The target is a thioredoxin family protein from Bacillaceae.

Target sequence: MQEITSAEELENVLDDNMQRAFLLLIKAPRCTVCEAVEQQLTSFMNAYSSVIVNKISLEKVPSVSGKFLVFAAPTILIFKGGKEVWRGSRFISYDEMERVFRNM

Starting minibinder sequence: GGPKLTPEIIVRFLVLEKRGELAPGVDEEVKKKIDEFIKKNPEYKKIAEEVVKNAKSPEEEYRLAEKLIKELLSQ

Predicted complex (target, then binder):
Amino acid sequence: MQEITSAEELENVLDDNMQRAFLLLIKAPRCTVCEAVEQQLTSFMNAYSSVIVNKISLEKVPSVSGKFLVFAAPTILIFKGGKEVWRGSRFISYDEMERVFRNM
Amino acid sequence: GGPKLTPEIIVRFLVLEKRGELAPGVDEEVKKKIDEFIKKNPEYKKIAEEVVKNAKSPEEEYRLAEKLIKELLSQ
């Protein structure tokens, strides 16, 4: 899973992937749950190879919190056509995510 | 466009804050906007307090917050 490490990189990734489904995992430092969710998410997303999947750290790129109104970690955002279509924070429902991808 | 500061988002922030569960690195400008909103709309702080007190799971938190916000807005 590729990491976004700057606000400029985030904007470039969002712009470059407006034509695709895009998933952003937002992590905090020293977050054991975030590491577990990253591993689970990596395995889950193997079934959806057409979706771009990136991670970002709130500590490294704080502006992501204001840009997307994200206050908890881990947070997963799913975009389609440049618009957010789903989010989950702390307690990730893979059943909900599966339904989102089925309805794309 | 981006998301807007809705009552549900405000209450979610307050619940996280009260539980000490806000992620480190939350943007200070957005915190200021939320604080300004709460000063003008103090009833959402009471809703967040009730959610923290009575909800026993994240699912209950979301449901109870939604219920209380709907009740407030229907008055």

Every structure and outcome here is a computational prediction, not a measurement.

## Candidate 1: F13L, L16F, E21D

Problem: How do the binder mutations F13L, L16F and E21D affect the bound state?

Solution: It is predicted to be greatly destabilized. Originally, F13 and L16 rest against target F71, and E21 forms a salt bridge with target R90. The mutant has no reliable pose to reveal what fails. The starting design remains our template, the design each candidate builds on.

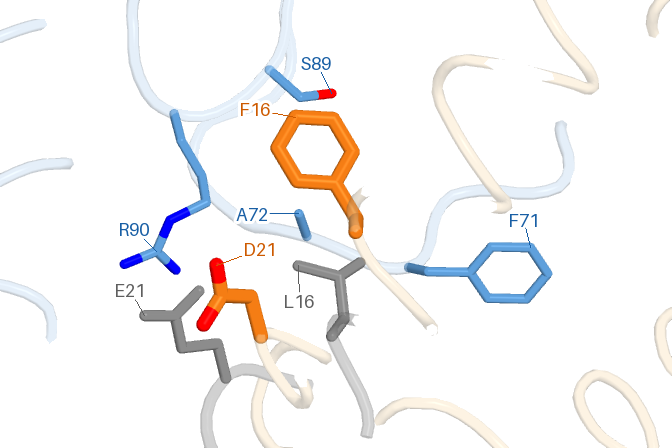
L16F and E21D beside target F71, A72, S89 and R90, with old side chains gray, new ones orange and target residues blue. Dashes in these pictures mark polar contacts in a single prediction; a bond that most other predictions lack is treated as absent in the text.

## Candidate 2: P3A, Y62H

Problem: Is binding enhanced by P3A with Y62H?

Solution: Yes, predicted binding is enhanced, and this becomes the template. Loop residue A3 keeps proline's contact with target L69 but loses target F68. In helix 4, Y62 grazes target S89, whereas H62 finds no steady partner. These contacts don't explain the gain.

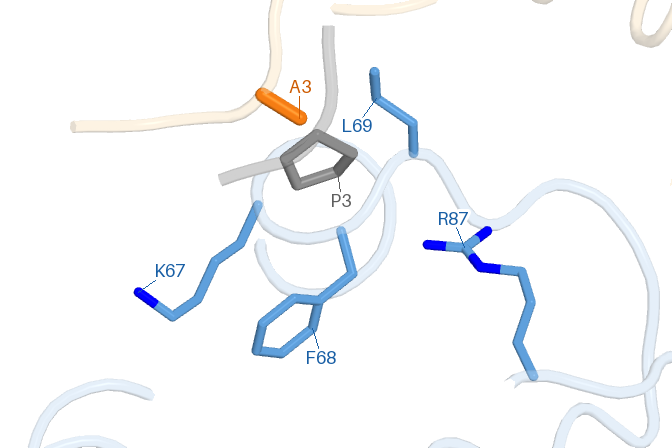
P3A beside target K67, F68, L69 and R87.

## Candidate 3: P24R

Problem: How does P24R bind compared with the template?

Solution: It is predicted to bind more tightly, and is kept. This loop position retains target P29 and loses target A28, while binder A23 gains target A73. That extra packing may outweigh placing arginine near the positive target R30.

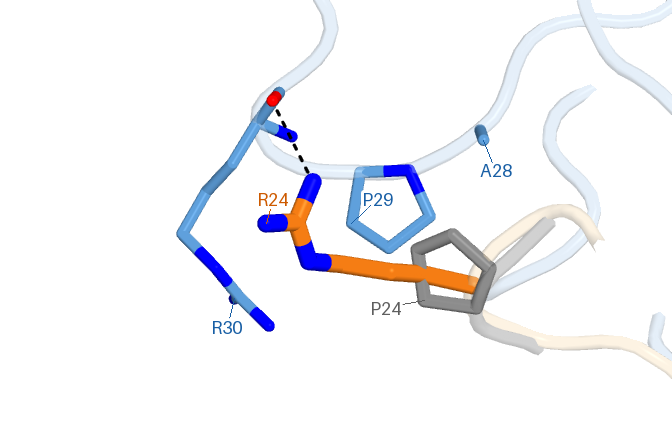
P24R beside target A28, P29 and R30.

## Candidate 4: K4W, L22M, A23M

Problem: What is the binding consequence of K4W, L22M and A23M?

Solution: Greatly reduced predicted binding, so the template stays. Position 4 still only brushes target L69. M22 settles against target F71 and M23 adds target L58 and V70, but binder R24 and D27 lose target P29 and P62, respectively. The added bulk may displace the loop.

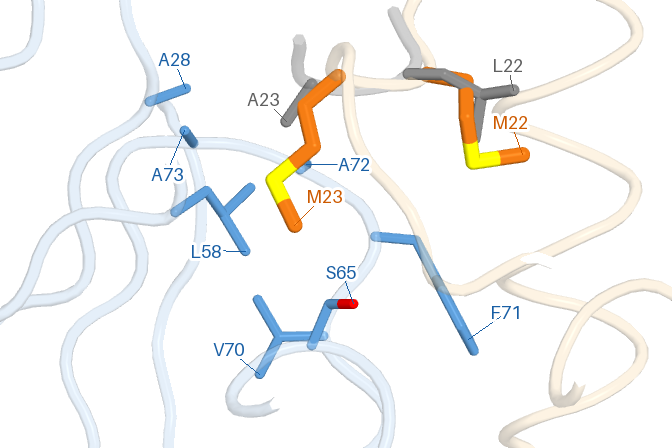
A23M and L22M near target L58, V70, F71, A72 and A73.

## Candidate 5: F13Y

Problem: Does F13Y improve or worsen binding?

Solution: Neither; the prediction looks neutral, and F13 stays. Either ring reaches from helix 1 to target F71, suggesting that the added hydroxyl contributes little.

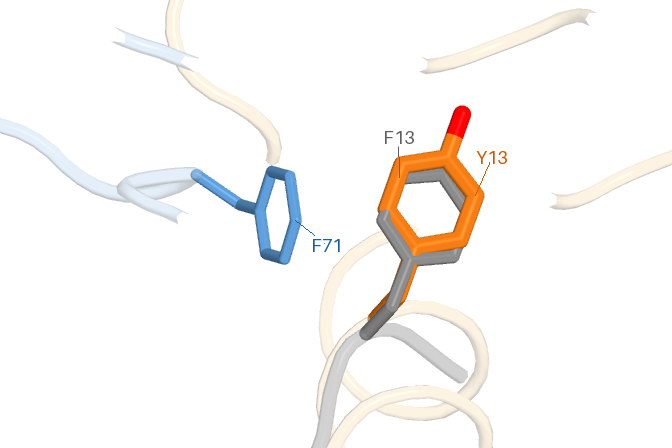
F13Y beside target F71.

## Candidate 6: E21Y, V26P

Problem: Any binding benefit from E21Y with V26P?

Solution: None. The pair is a large predicted liability and is dropped. No dependable pose emerges. Tyrosine cannot reproduce E21's salt bridge to target R90, and proline may distort the loop where V26 meets target F71.

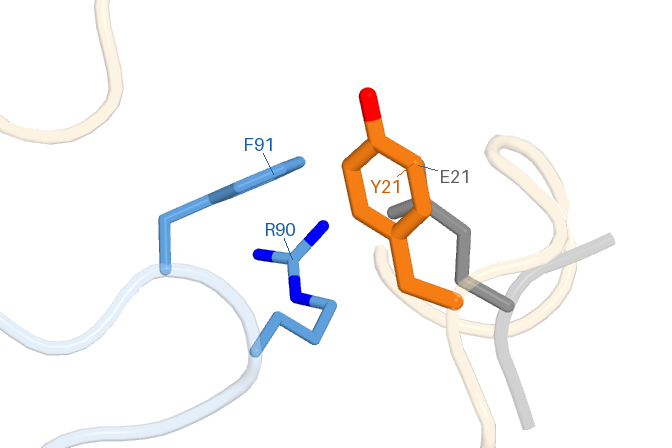
E21Y, overlaid on the template's pose, near target R90 and F91.

## Candidate 7: A23N

Problem: What does A23N do to the bound state?

Solution: It is strongly destabilized in the prediction, so A23 stays. Asparagine preserves the backbone hydrogen bond to target F71 but trades target A72 and A73 for L58. Despite gains elsewhere, binder R24 loses target P29, and D27 loses target P62 and S65. The larger, polar side chain may unsettle this loop.

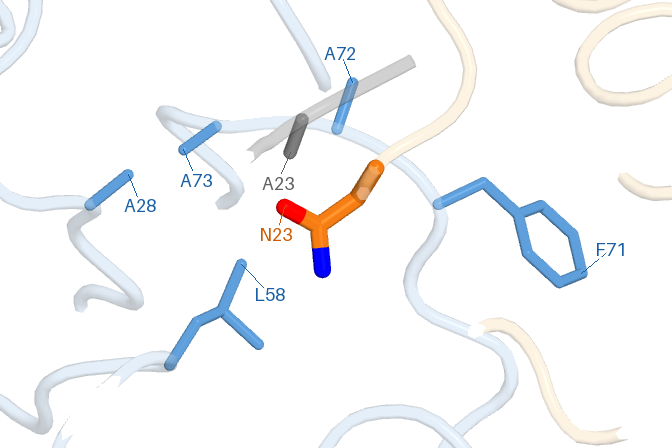
A23N near target L58, F71, A72 and A73.

## Candidate 8: R12E, E21L, A23N

Problem: Do R12E, E21L and A23N together enhance binding?

Solution: Yes, predicted binding is enhanced, and all three enter the template. In helix 1, R12 sits near the like-charged target R87; E12 removes that repulsion and hydrogen-bonds to target S89. L21 gives up the salt bridge to target R90, while N23 keeps its backbone bond to target F71. Since A23N alone fares badly, one or both companions probably compensate for it.

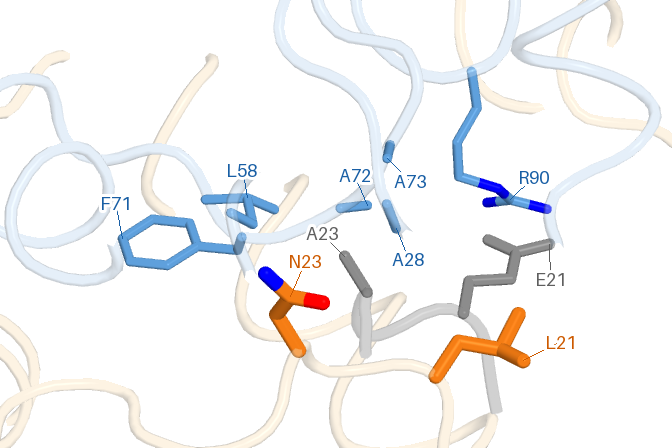
A23N and E21L near target L58, F71, A72 and R90.

## Candidate 9: P58K, E61M

Problem: How does the P58K, E61M mutant compare with the template?

Solution: It is predicted to bind far more weakly and is set aside. In the template's helix 4, P58 lies against target R90 and F91, and E61 pairs with that arginine. Methionine lacks the necessary charge, but without a trustworthy pose the cause remains uncertain.

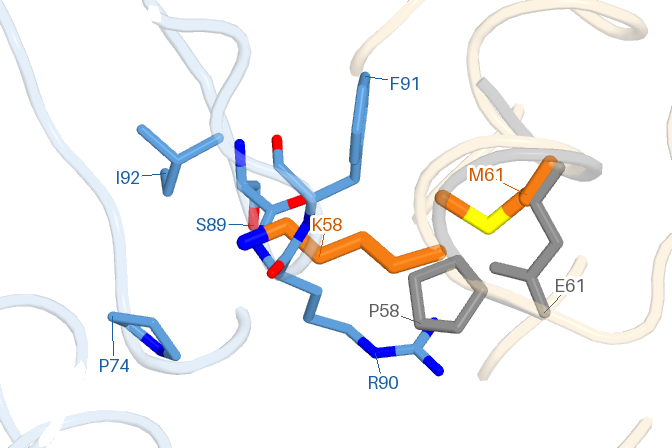
P58K and E61M, overlaid on the template's pose, near target S89, R90 and F91.

## Candidate 10: L21F, E59F

Problem: What do L21F and E59F mean for binding?

Solution: Sharply reduced predicted binding; neither is kept. F21 leans more fully on target R90, but F59 loses E59's contact with target F91. Binder E12's hydrogen bond to target S89 also disappears, so the rings may shift the wider interface.

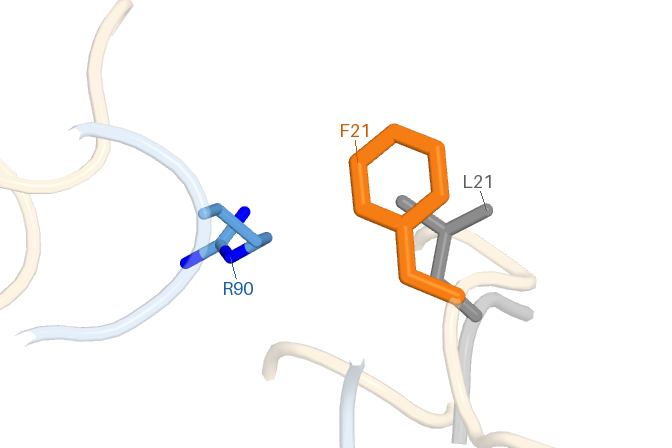
L21F beside target R90.

## Candidate 11: N23K, E59D, E61D

Problem: Do N23K, E59D and E61D improve or worsen binding?

Solution: They worsen predicted binding and are dropped. K23 adds target L58, and the shorter acids, D59 and D61, retain target F91 and R90. The cost may lie elsewhere: binder I9 loses target F71, and H62 loses target F91 and E96, which it engages in the current template.

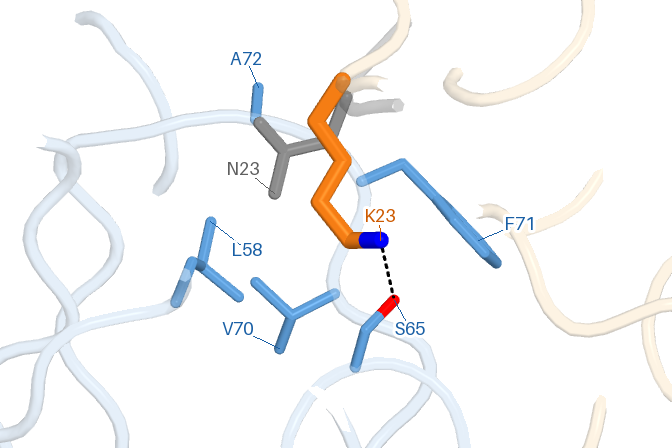
N23K near target L58, V70 and F71.

## Candidate 12: A3E, E61T

Problem: Is there a binding benefit from A3E with E61T?

Solution: No, a large predicted penalty, so the template holds. A3 now touches target F68 and L69 and shares a backbone hydrogen bond with target K67. The mutant cannot be placed reliably, but threonine cannot replace E61's salt bridge to target R90, a plausible cost.

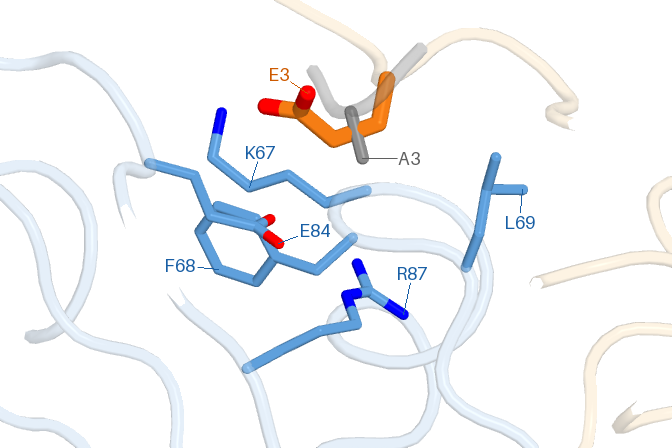
A3E near target K67, F68, L69, E84 and R87.

## Candidate 13: I9K, L16F, E61Y

Problem: How does the bound state respond to I9K, L16F and E61Y?

Solution: It is predicted to be severely destabilized, and nothing carries forward. No convincing pose is found. I9 normally contacts target L69, F71 and R87, a greasy and positive setting that probably disfavors lysine. Enlarging L16 or removing E61's charge could also matter.

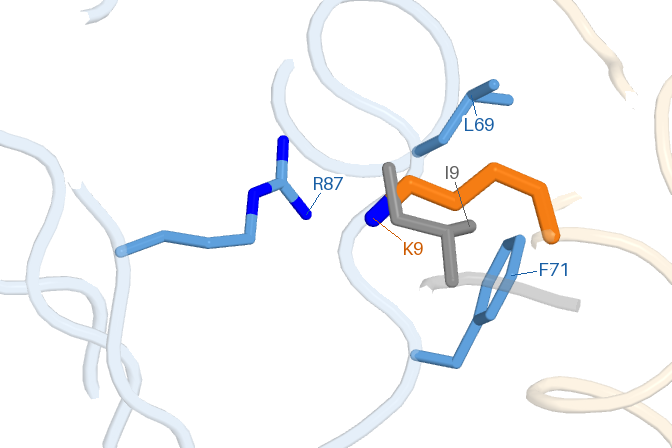
I9K beside target L69, F71 and R87.

## Candidate 14: A3R, L16F

Problem: Is binding enhanced by A3R with L16F?

Solution: No, predicted binding is greatly diminished, and both are discarded. R3 keeps alanine's contacts but brings positive charge against target R87. F16 retains leucine's partners, target F71, A72 and R90, while binder E12 loses target S89. Repulsion, crowding or both may be responsible.

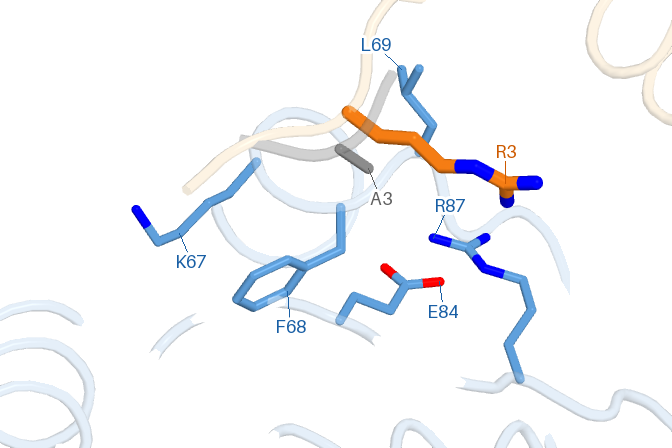
A3R near target K67, F68, L69 and R87.

## Candidate 15: K4I, L21E, H62E

Problem: How does binding with K4I, L21E and H62E compare with the template?

Solution: It is predicted to be far weaker, so the template stands. Position 4 still skims target L69, and E21 restores the salt bridge to target R90. However, E62 loses histidine's packing against target F91 and replaces its hydrogen bond to target E96 with like charges in close range, a likely penalty.

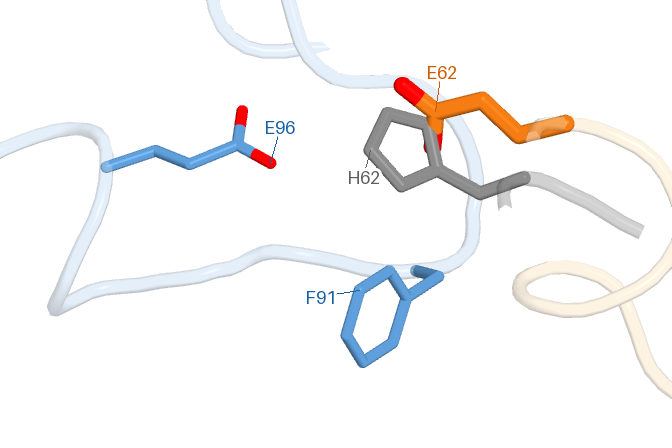
H62E beside target F91 and E96.

## Candidate 16: V26L, E59I, H62G

Problem: What follows for binding from V26L, E59I and H62G?

Solution: A large predicted reduction; none is adopted. L26 and I59 keep target F71 and F91, respectively, but binder V30 slips off target F71. Glycine has no side chain to replace H62's contacts and may also loosen helix 4.

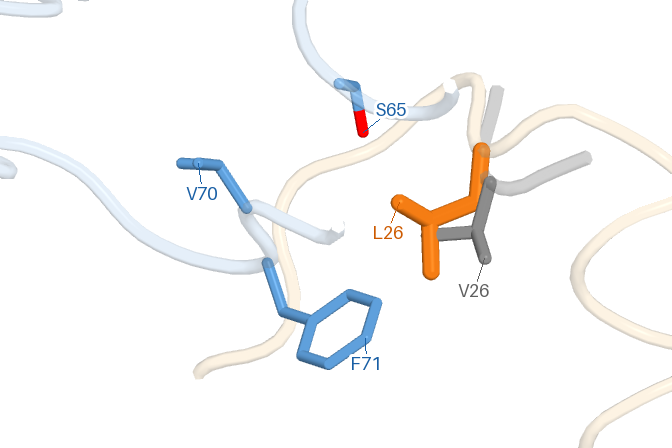
V26L beside target S65, V70 and F71.

## Candidate 17: L5V, F13V

Problem: Do L5V and F13V help or hurt binding?

Solution: They hurt predicted binding and are left behind. V5 still reaches target L69 and V13 target F71, though binder N23 loses its packing there. The smaller valines probably cover this hydrophobic patch less completely.

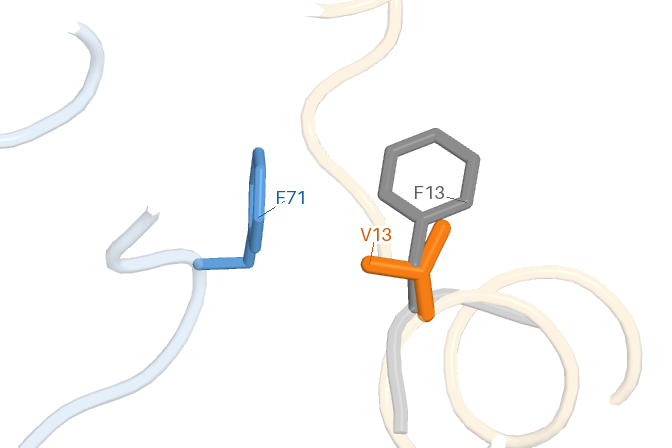
F13V beside target F71.

## Candidate 18: L16N, L22G, E61D

Problem: Any binding gain from L16N, L22G and E61D?

Solution: None. They are a major predicted liability and are rejected. N16 exchanges packing against target F71, A72 and R90 for a hydrogen bond to that arginine, and G22 hardly reaches target F71. D61 keeps its salt bridge, which points toward lost hydrophobic burial.

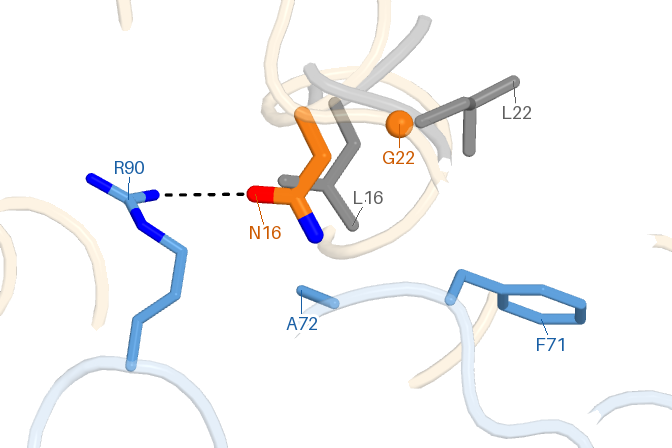
L16N and L22G beside target F71, A72 and R90.

## Candidate 19: E8R, K18E, D27S

Problem: What impact do E8R, K18E and D27S have on the bound state?

Solution: It is predicted to be stabilized, and all three are kept. Positions 8 and 18 in helix 1 and loop position 27 have no steady target contact in either the template or the mutant, so contacts leave this gain unexplained.

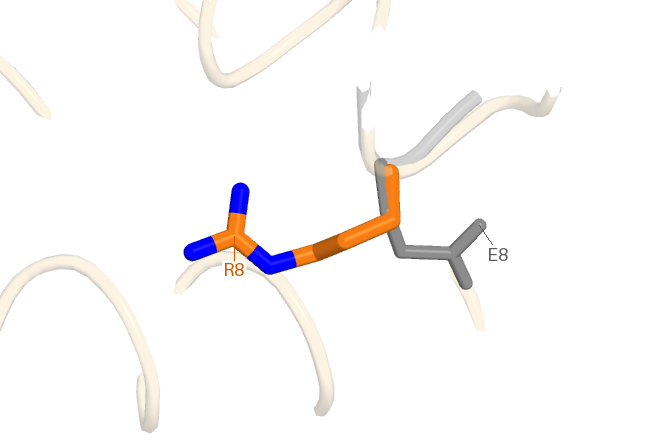
E8R, with no target residue close enough to draw.

## What this target wants

Candidate 19 is the best design overall, with far better predicted binding than the start. It carries P3A, E8R, R12E, K18E, E21L, A23N, P24R, D27S and Y62H.

Final sequence: GGAKLTPRIIVEFLVLEERGLLNRGVSEEVKKKIDEFIKKNPEYKKIAEEVVKNAKSPEEEHRLAEKLIKELLSQ

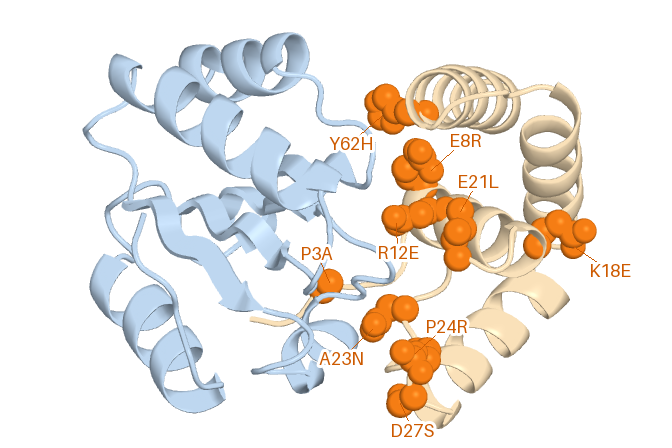
The final complex, with the target pale blue, the binder pale orange and side chains that differ from the start as orange spheres.

The predictions favor a hydrophobic cradle around target L69 and F71, built from binder L5, I9, F13, L16, L22, V26, V30 and I34; position 13 also accepts tyrosine. Backbone hydrogen bonds tie binder A3 to target K67 and N23 to target F71, although asparagine succeeds only alongside other mutations.

Around target R87 to E96, they favor matched polar partners: binder E12 for target S89, E61 for target R90 and H62 for target E96. Binder P58, E59, H62 and R63 surround target F91.

They disfavor shrinking the cradle or making it polar, phenylalanine at binder position 16, charged residues at 3, and replacing E61 or H62. Those warnings come from combined mutations, so the blame on any single one remains an inference.